The target is the ribosomal processing cysteine protease Prp from Bacillus.

Target sequence: MIKVSIYKDSDERITSFLVQGHAQFAEPGQDIVCAGVSAVSIGSINAVEELLGIELPVEQRGGGGYLRCTVPNLEDKAMDEKLQLLIRSMISSLESIEREYHSYIKITYHM

Starting nanobody, numbered sequentially along the chain: QVQLVESGGGLVQPGRSLRLSCAASGYTIKYYLMAWYRQAPGKQRELVASIKYRGRTDYADSVKGRFTISRDNGKNTVYLQMNSLKPEDTAVYYCNVVRLNYWGQGTQVTVSS

Structure prediction before any mutation:
């Protein structure tokens, strides 16, 4: 099972997210979820860099199965809104995966 | 909006060194991809060096080993150390956020005898 933890502050801003657990499994549903979550999460981090010129702080541990990303609070509020929109777009995509593959992914939200 | 001010250019002899500074005001540039560009008369503006949040750098082939980009997030400033300068390095130098079009007036570097 893949676990996605979404962290928010009191203003409902996303402050970080954590993706844990990789399926090295033979079942096709698990392989598809692994590929989809990786594409959405890493692709969104890359899109922030490509579109906004911002490199998000990322921690990955060896062997895979752990990705932590910090979403900074930018002083340029127009840029901060764009950053938040891209991260919310990522979350929306992950929620779509969870709806179809709920046995293989769980998303939790933390204040 | 971020405001970027380049300084440190001048006239120098070949083989000498200069250090360019890019001071940012308005916003903290810590997480932004920062770069130095240059434009010689009649030529297109070209990327010279870039630096990421975690300090990874990239350089144009023509300056590798001679130029060093760095950043001091405490001073909200990006630097370009230019060693072993050649006449071909003569240009107006600009700093900017990669992928954005916040161009200032730049700083002139002239390398000649």
């Amino acid at each position: 099972m893949i676990k996605v933890s979404i962290y928010k502050d009191s203003d409902e801003r996303i402050t970080s997210f954590l993706v844990q657990g990789h399926a090295q499994f033979a079942e096709p549903g698990q392989d598809i979820v692994c590929a989809g979550v990786s594409a959405v999460s890493i692709g969104s981090i890359n899109a922030v860099e490509e579109l906004l010129g911002i490199e998000l702080p990322v921690e990955q541990r060896g062997g895979g199965g752990y990705l932590r990303c910090t979403v900074p609070n930018l002083e340029d509020k127009a840029m901060d809104e764009k950053l938040q929109l891209l991260i919310r777009s990522m979350i929306s995509s992950l929620e779509s995966i969870e709806r179809e593959y709920h046995s293989y992914i769980k998303i939790t939200y933390h204040m | 909006q971020v405001q970027l001010v380049e300084s440190g250019g001048g006239l120098v002899q070949p083989g000498r060194s200069l250090r360019l500074s890019c001071a940012a005001s308005g916003y903290t540039i810590k997480y932004y991809l920062m770069a130095w560009y240059r434009q010689a008369p009649g030529k297109q503006r070209e990327l010279v060096a870039s630096i990421k949040y975690r300090g990874r750098t990239d350089y144009a082939d023509s300056v590798k080993g001679r130029f060093t980009i760095s950043r001091d997030n405490g001073k909200n400033t990006v630097y370009l150390q230019m060693n072993s300068l050649k006449p071909e390095d003569t240009a107006v130098y600009y700093c900017n956020v990669v992928r954005l079009n916040y161009w200032g007036q730049g700083t002139q570097v002239t390398v000649s005898s």

All structures and binding outcomes here are computed predictions, and none has been measured.

The first mutant carries R54H, in the binder's CDR2. Arg54 packs on the target's Glu55, hydrogen-bonds to it through its own backbone, and also bonds to the backbone of the target's Val58. The modelled interface deteriorates, so the starting design remains the incumbent, the best design so far. The mutant has no reliable pose, which leaves the cause unclear.

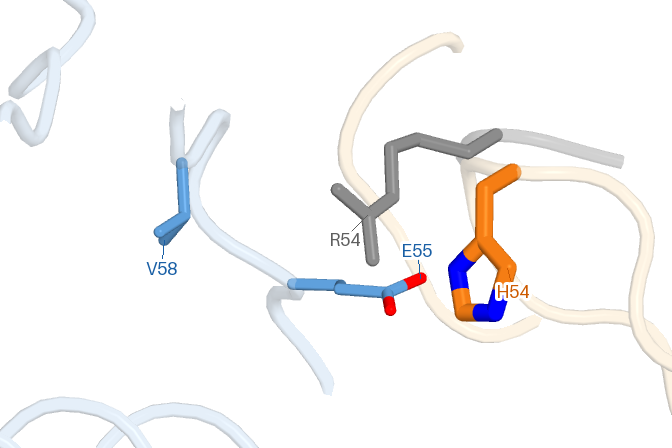
R54H near the target's Glu55 and Val58, with the old side chain gray, the new one orange and target residues blue. The close-ups each come from a single predicted structure, whose polar contacts are dashed; only those that persist from model to model count as bonds in the text.

R54L gives the same arginine, with its contacts to Glu55 and Val58, a hydrophobic replacement. The modelled interface holds steady, and the incumbent stays. Leu54 keeps the backbone bond and the packing against Glu55 but loses the bond to Val58. That bond and the positive charge both appear dispensable.

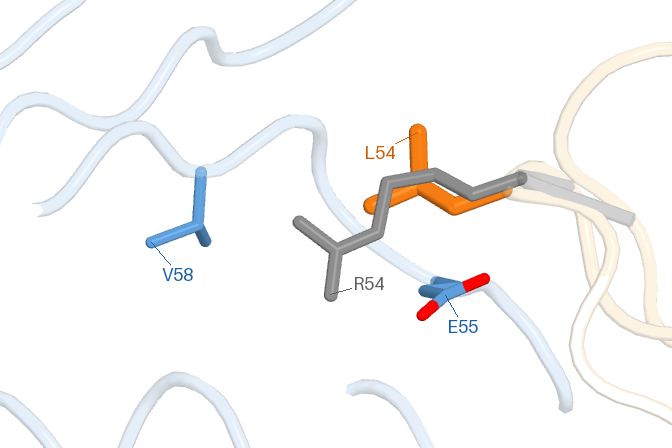
R54L beside the target's Glu55 and Val58.

In CDR3, L100A shortens a leucine that only grazes the target's Leu52 and Met79. The modelled interface improves, and this mutant becomes the incumbent. Ala100 just brushes Met79, but its neighbour in the binder, Arg99, gives up its salt bridge and packing with the target's Glu50 and settles against Leu51, Leu52 and Gly53. Removing bulk may let the loop sit more comfortably, so an edit can matter through the residue next door.

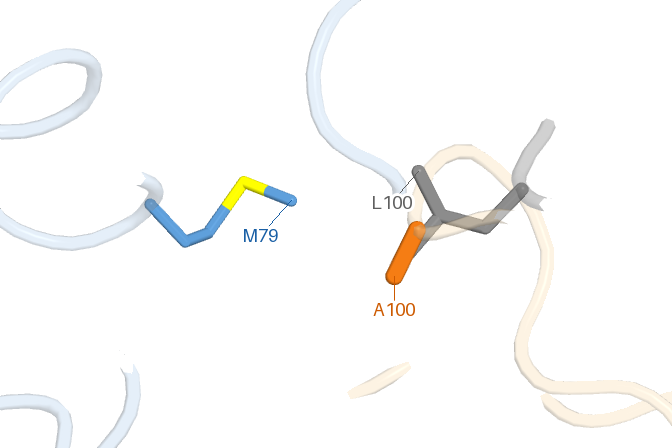
L100A near the target's Met79, with the old binder laid onto the new pose.

Next comes L33I, in CDR1. In the incumbent, Leu33 packs on the target's Gly53 and shares a backbone-to-backbone hydrogen bond with it. Here the modelled interface improves, and Ile33 is carried forward alongside Ala100. Isoleucine keeps both interactions and also packs on the target's Glu49. It branches closer to the backbone than leucine does, which may fit this surface better and favor the extended shape that backbone pairing needs.

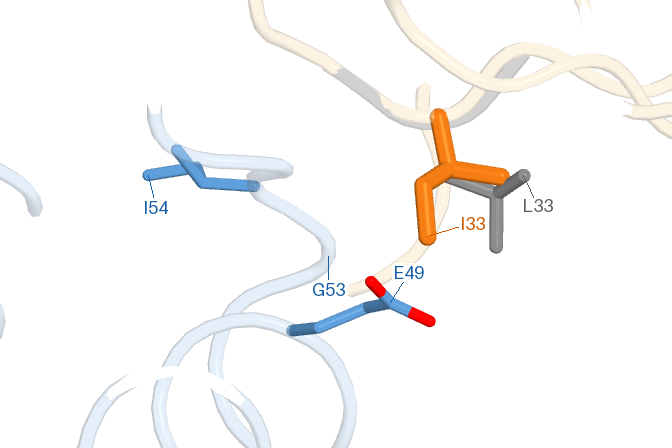
L33I with the target's Glu49, Gly53 and Ile54.

One mutant combines I33N and R99A. Ile33 has the contacts with Glu49 and Gly53 just described, while Arg99 hydrogen-bonds to the backbone of the target's Glu50 and lies along Leu51, Leu52 and Gly53. The modelled interface deteriorates sharply, and both edits are dropped. No dependable pose emerges. Asparagine makes a hydrophobic contact polar and alanine removes a long side chain, so either could be responsible.

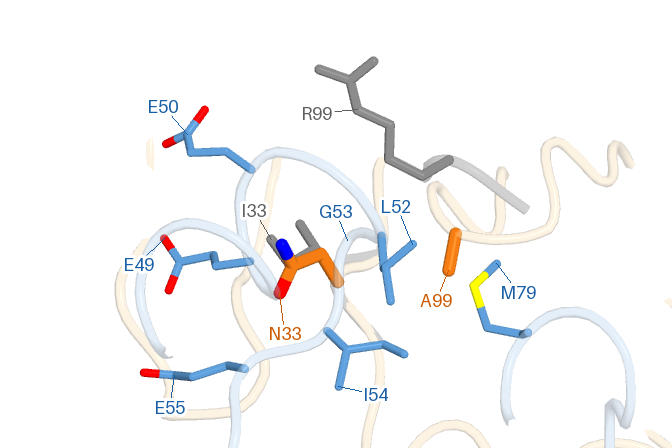
I33N and R99A laid onto the earlier design's pose, with target residues including Glu49, Glu50, Leu52 and Gly53.

Another pairs Y27K with R99F. The binder's Tyr27 rests on the target's Glu75 and Asp76, and Arg99 covers the stretch from Glu50 to Gly53. The modelled interface deteriorates severely, leaving the incumbent in place. The complex cannot be placed with confidence. Lysine might seem a natural partner for two acids, but it sacrifices a flat ring, and phenylalanine cannot donate arginine's side-chain hydrogen bonds. The effects of the two edits cannot be separated.

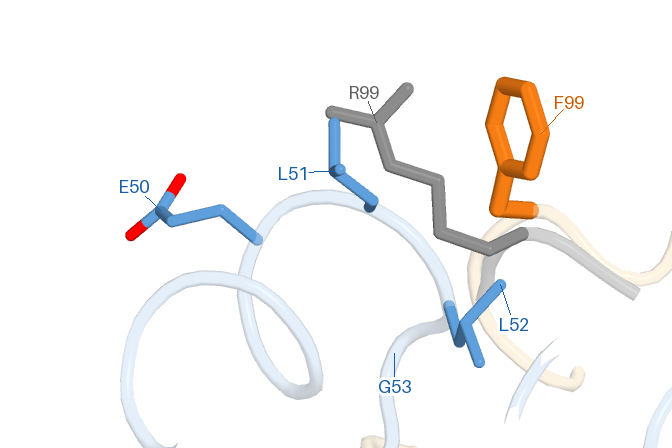
R99F laid onto the earlier design's pose, beside the target's Glu50, Leu51, Leu52 and Gly53.

Y27H and Y31V together replace two CDR1 tyrosines. Tyr27 lies on Glu75 and Asp76, while Tyr31 packs on the target's Pro57 and Pro72 and pairs its backbone with that of Glu55. With these edits the modelled interface deteriorates greatly, and neither is kept. His27 still touches both acids. Val31 retains the backbone bond and Pro72, but leaves Pro57 and touches the target's Ile54. Aromatic rings pack well against proline, so losing this ring is a plausible cause, although the histidine may contribute.

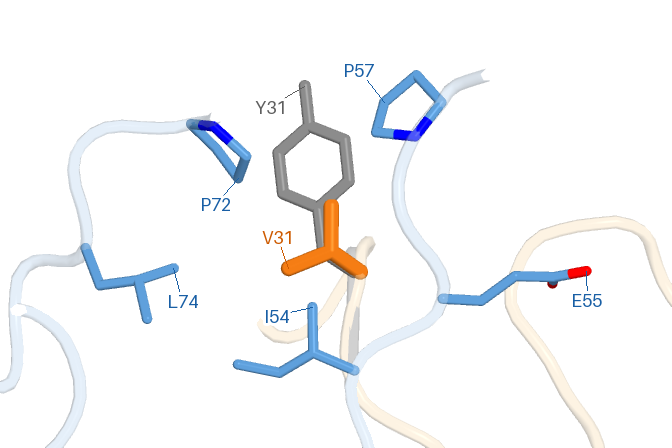
Y31V among the target's Ile54, Glu55, Pro57, Pro72 and Leu74.

G26K adds a positive side chain where the binder's Gly26 only skims the target's Glu75. The modelled interface is essentially unchanged, and the edit is not adopted. Lys26 also makes only glancing contact, and Arg99 loses its packing on Leu51, Leu52 and Gly53 without evident cost. A charge placed near an acid seems to offer little unless the two actually engage.

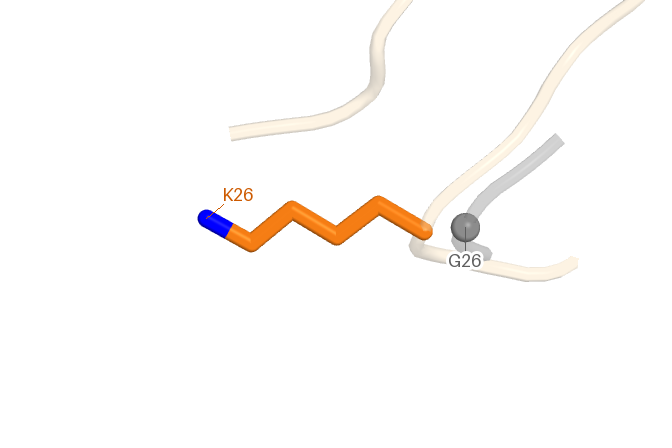
G26K, with no target residue close enough to be drawn.

R54S and R99K arrive together. Arg54 contacts the target's Glu55 and Val58, and Arg99 bonds to the Glu50 backbone while packing on Leu51 through Gly53. The modelled interface improves, making this mutant the incumbent. Ser54 keeps its backbone bond to Glu55 and adds a side-chain hydrogen bond to it, while giving up the packing and the link to Val58. Lys99 reproduces arginine's contacts, and the binder's Tyr102 loses a hydrogen bond to the target's Asp76. A short hydroxyl group suits a nearby carboxylate, but neither edit is tested alone, so the credit belongs to the pair.

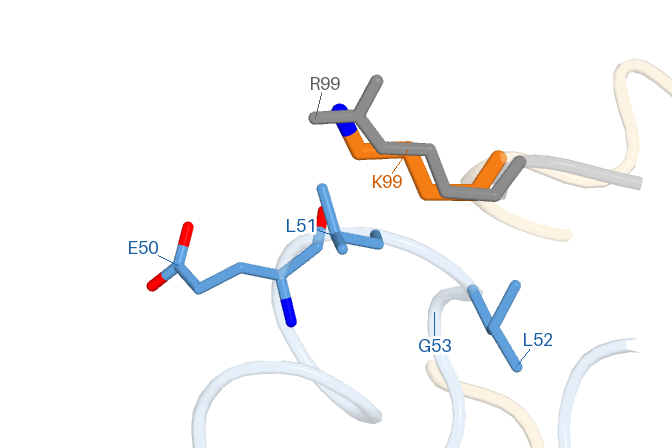
R99K against the target's Glu50, Leu51, Leu52 and Gly53.

R56K swaps one positive residue for another in CDR2, where Arg56 forms a salt bridge with the target's Glu55. Little changes in the modelled interface, and the incumbent stands. Lys56 makes no lasting contact with the target, while the binder's Tyr102 regains its bond to Asp76. Either the salt bridge is worth little or the regained bond offsets it.

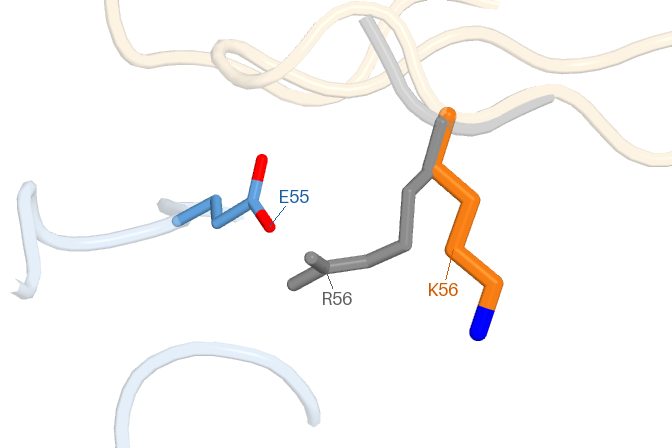
R56K near the target's Glu55.

K52H alters a CDR2 lysine that packs on the target's Glu49 and Glu55 and forms a salt bridge with Glu49. The modelled interface deteriorates markedly, so Lys52 stays. His52 touches only Glu55. Histidine is shorter and mostly neutral, and probably cannot serve both acids as lysine does. The binder's Arg56 picks up a salt bridge to Glu49, but this does not make up the loss.

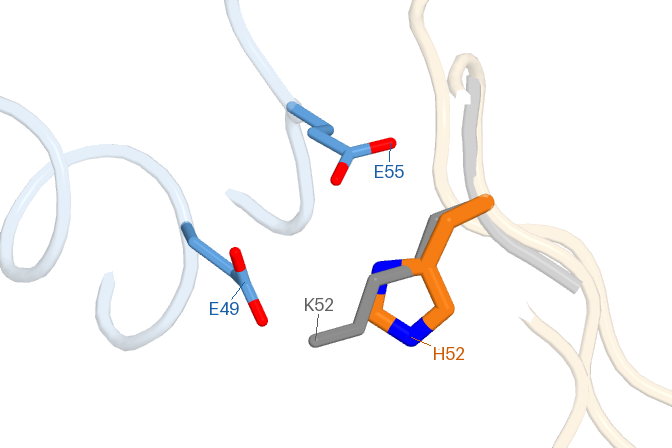
K52H with the target's Glu49 and Glu55.

R56G removes the side chain that bridges from position 56 to the target's Glu55. The modelled interface stays about level, and the incumbent is retained. Gly56 has no stable target contact, and nothing is gained elsewhere. This supports the reading that the Arg56 salt bridge contributes little.

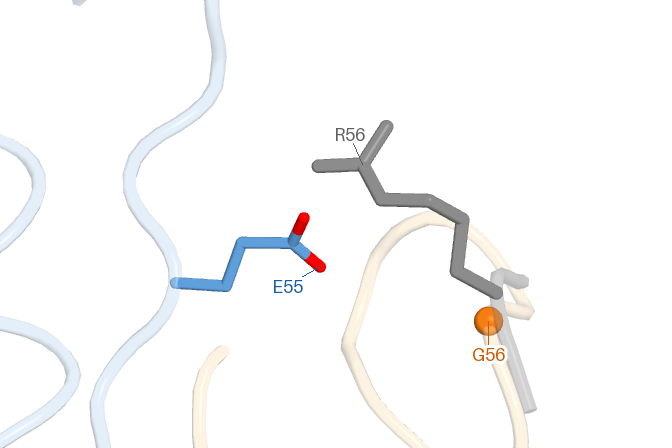
R56G near the target's Glu55.

Y31R puts arginine in place of the tyrosine that packs on the target's Pro57 and Pro72 and pairs with the Glu55 backbone. The result is a steep deterioration of the modelled interface, and the edit is discarded. Arg31 keeps all of these contacts. Elsewhere in the binder, Tyr53 loses its packing on Pro57 and Tyr102 bonds to Asp76. The contacts explain the size of the loss poorly, but a flexible, charged chain may cover the prolines less well than a ring and give Tyr53 less support.

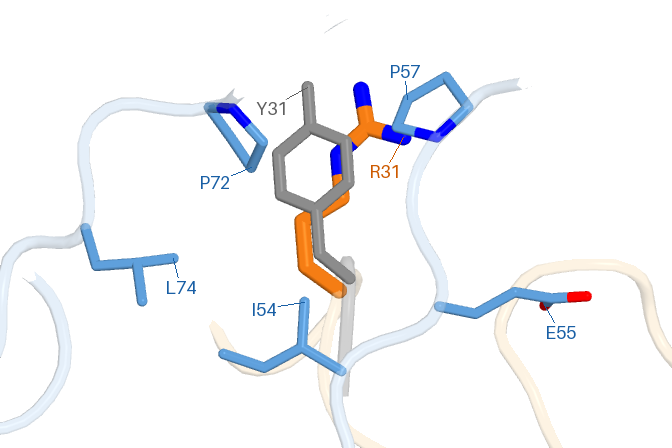
Y31R among the target's Ile54, Glu55, Pro57, Pro72 and Leu74.

I33R brings a positive charge to the position where isoleucine packs on the target's Glu49 and Gly53 and pairs with the Gly53 backbone. The modelled interface deteriorates, and Ile33 remains. Arg33 keeps only the backbone bond and forms no salt bridge with Glu49. The binder's Lys99 also loses its bond to Glu50, while Tyr102 gains the one to Asp76. Compact hydrophobic packing seems to suit this spot better than a complementary charge.

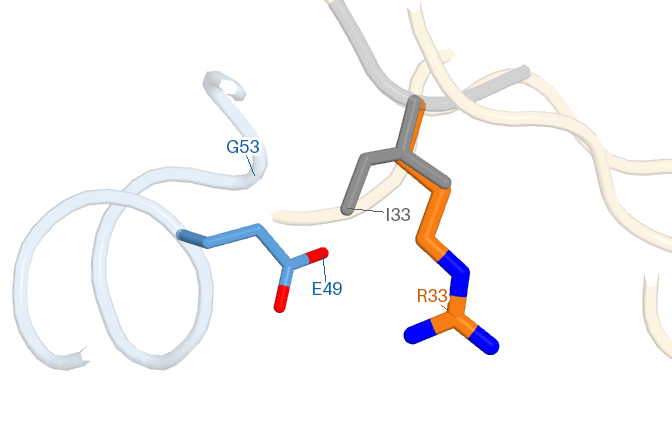
I33R beside the target's Glu49 and Gly53.

Y31F removes just the hydroxyl from Tyr31, the residue lying on the target's Pro57 and Pro72 and paired with Glu55. The modelled interface is much the same, so the incumbent keeps its place. Phe31 preserves these contacts, while Lys99 loses its bond to Glu50 and Tyr102 bonds to Asp76. Set beside the arginine mutant, this suggests that the ring is what counts at position 31.

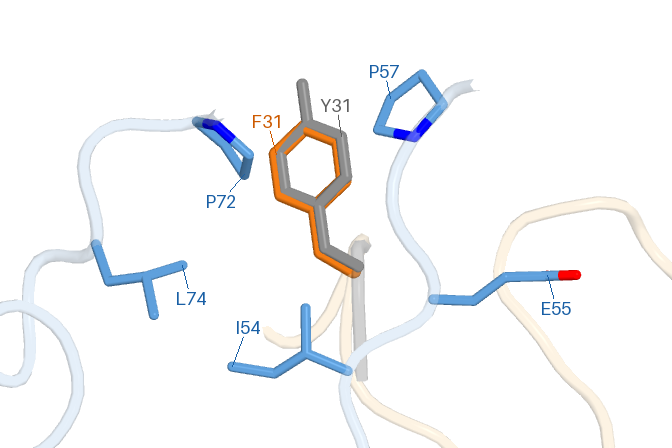
Y31F among the target's Ile54, Glu55, Pro57, Pro72 and Leu74.

R56T places a small polar residue where Arg56 bridges to the target's Glu55. The modelled interface shows no real change, and the edit is not taken up. Thr56 makes no persistent contact with the target. Lysine, glycine and threonine all give up the salt bridge at no clear cost, perhaps because the binder's Lys52, Tyr53 and Ser54 already engage Glu55.

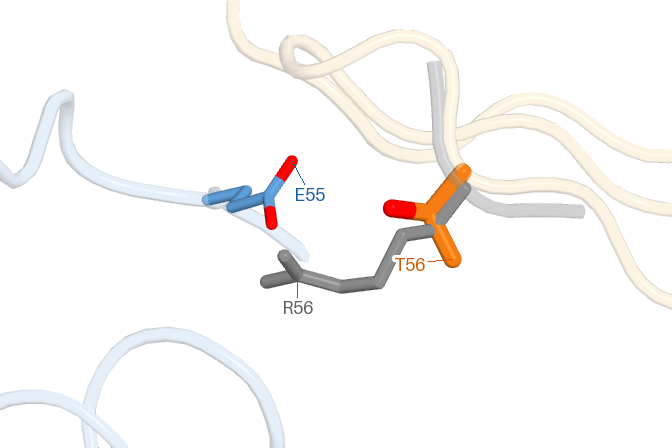
R56T near the target's Glu55.

The best design overall carries L33I, R54S, R99K and L100A. Its interface is confidently modelled and is predicted to be far better than that of the starting design.

Final sequence: QVQLVESGGGLVQPGRSLRLSCAASGYTIKYYIMAWYRQAPGKQRELVASIKYSGRTDYADSVKGRFTISRDNGKNTVYLQMNSLKPEDTAVYYCNVVKANYWGQGTQVTVSS

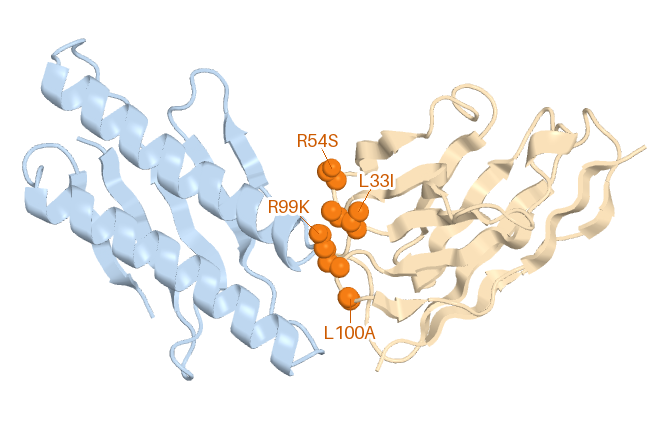
The whole final complex, with the target pale blue, the binder pale orange and the side chains that differ from the start as orange spheres.

For this target, the predictions favor a binder that pairs its backbone at positions 31 and 33 with the target's Glu55 and Gly53. Around that pairing they favor an aromatic ring at 31, tyrosine or phenylalanine, over the target's Pro57 and Pro72, a compact hydrophobic isoleucine at 33, and a lysine at 52 that reaches the target's Glu49. A small alanine is preferred to leucine at 100. Serine at 54 and lysine at 99 are favored as a pair, with the serine bonding to Glu55 and the lysine lying along the target's Glu50 to Gly53.

The binder's Tyr27 and Thr28 meet the target's Glu75, and Tyr32 and Tyr53 pack on the target's Ile54 and Pro57 respectively. They are sensible to keep, though none is tested alone. Position 56 is tolerant, and lysine at 26 makes little difference. The predictions argue against arginine at 31 or 33 and histidine at 52 or 54. Less certainly, since these edits come only in pairs, they warn against replacing Tyr27, placing valine at 31 or asparagine at 33, and giving up the long, positive side chain at 99. Although this face of the target is acidic, added positive charge is not predicted to substitute for well-fitted packing.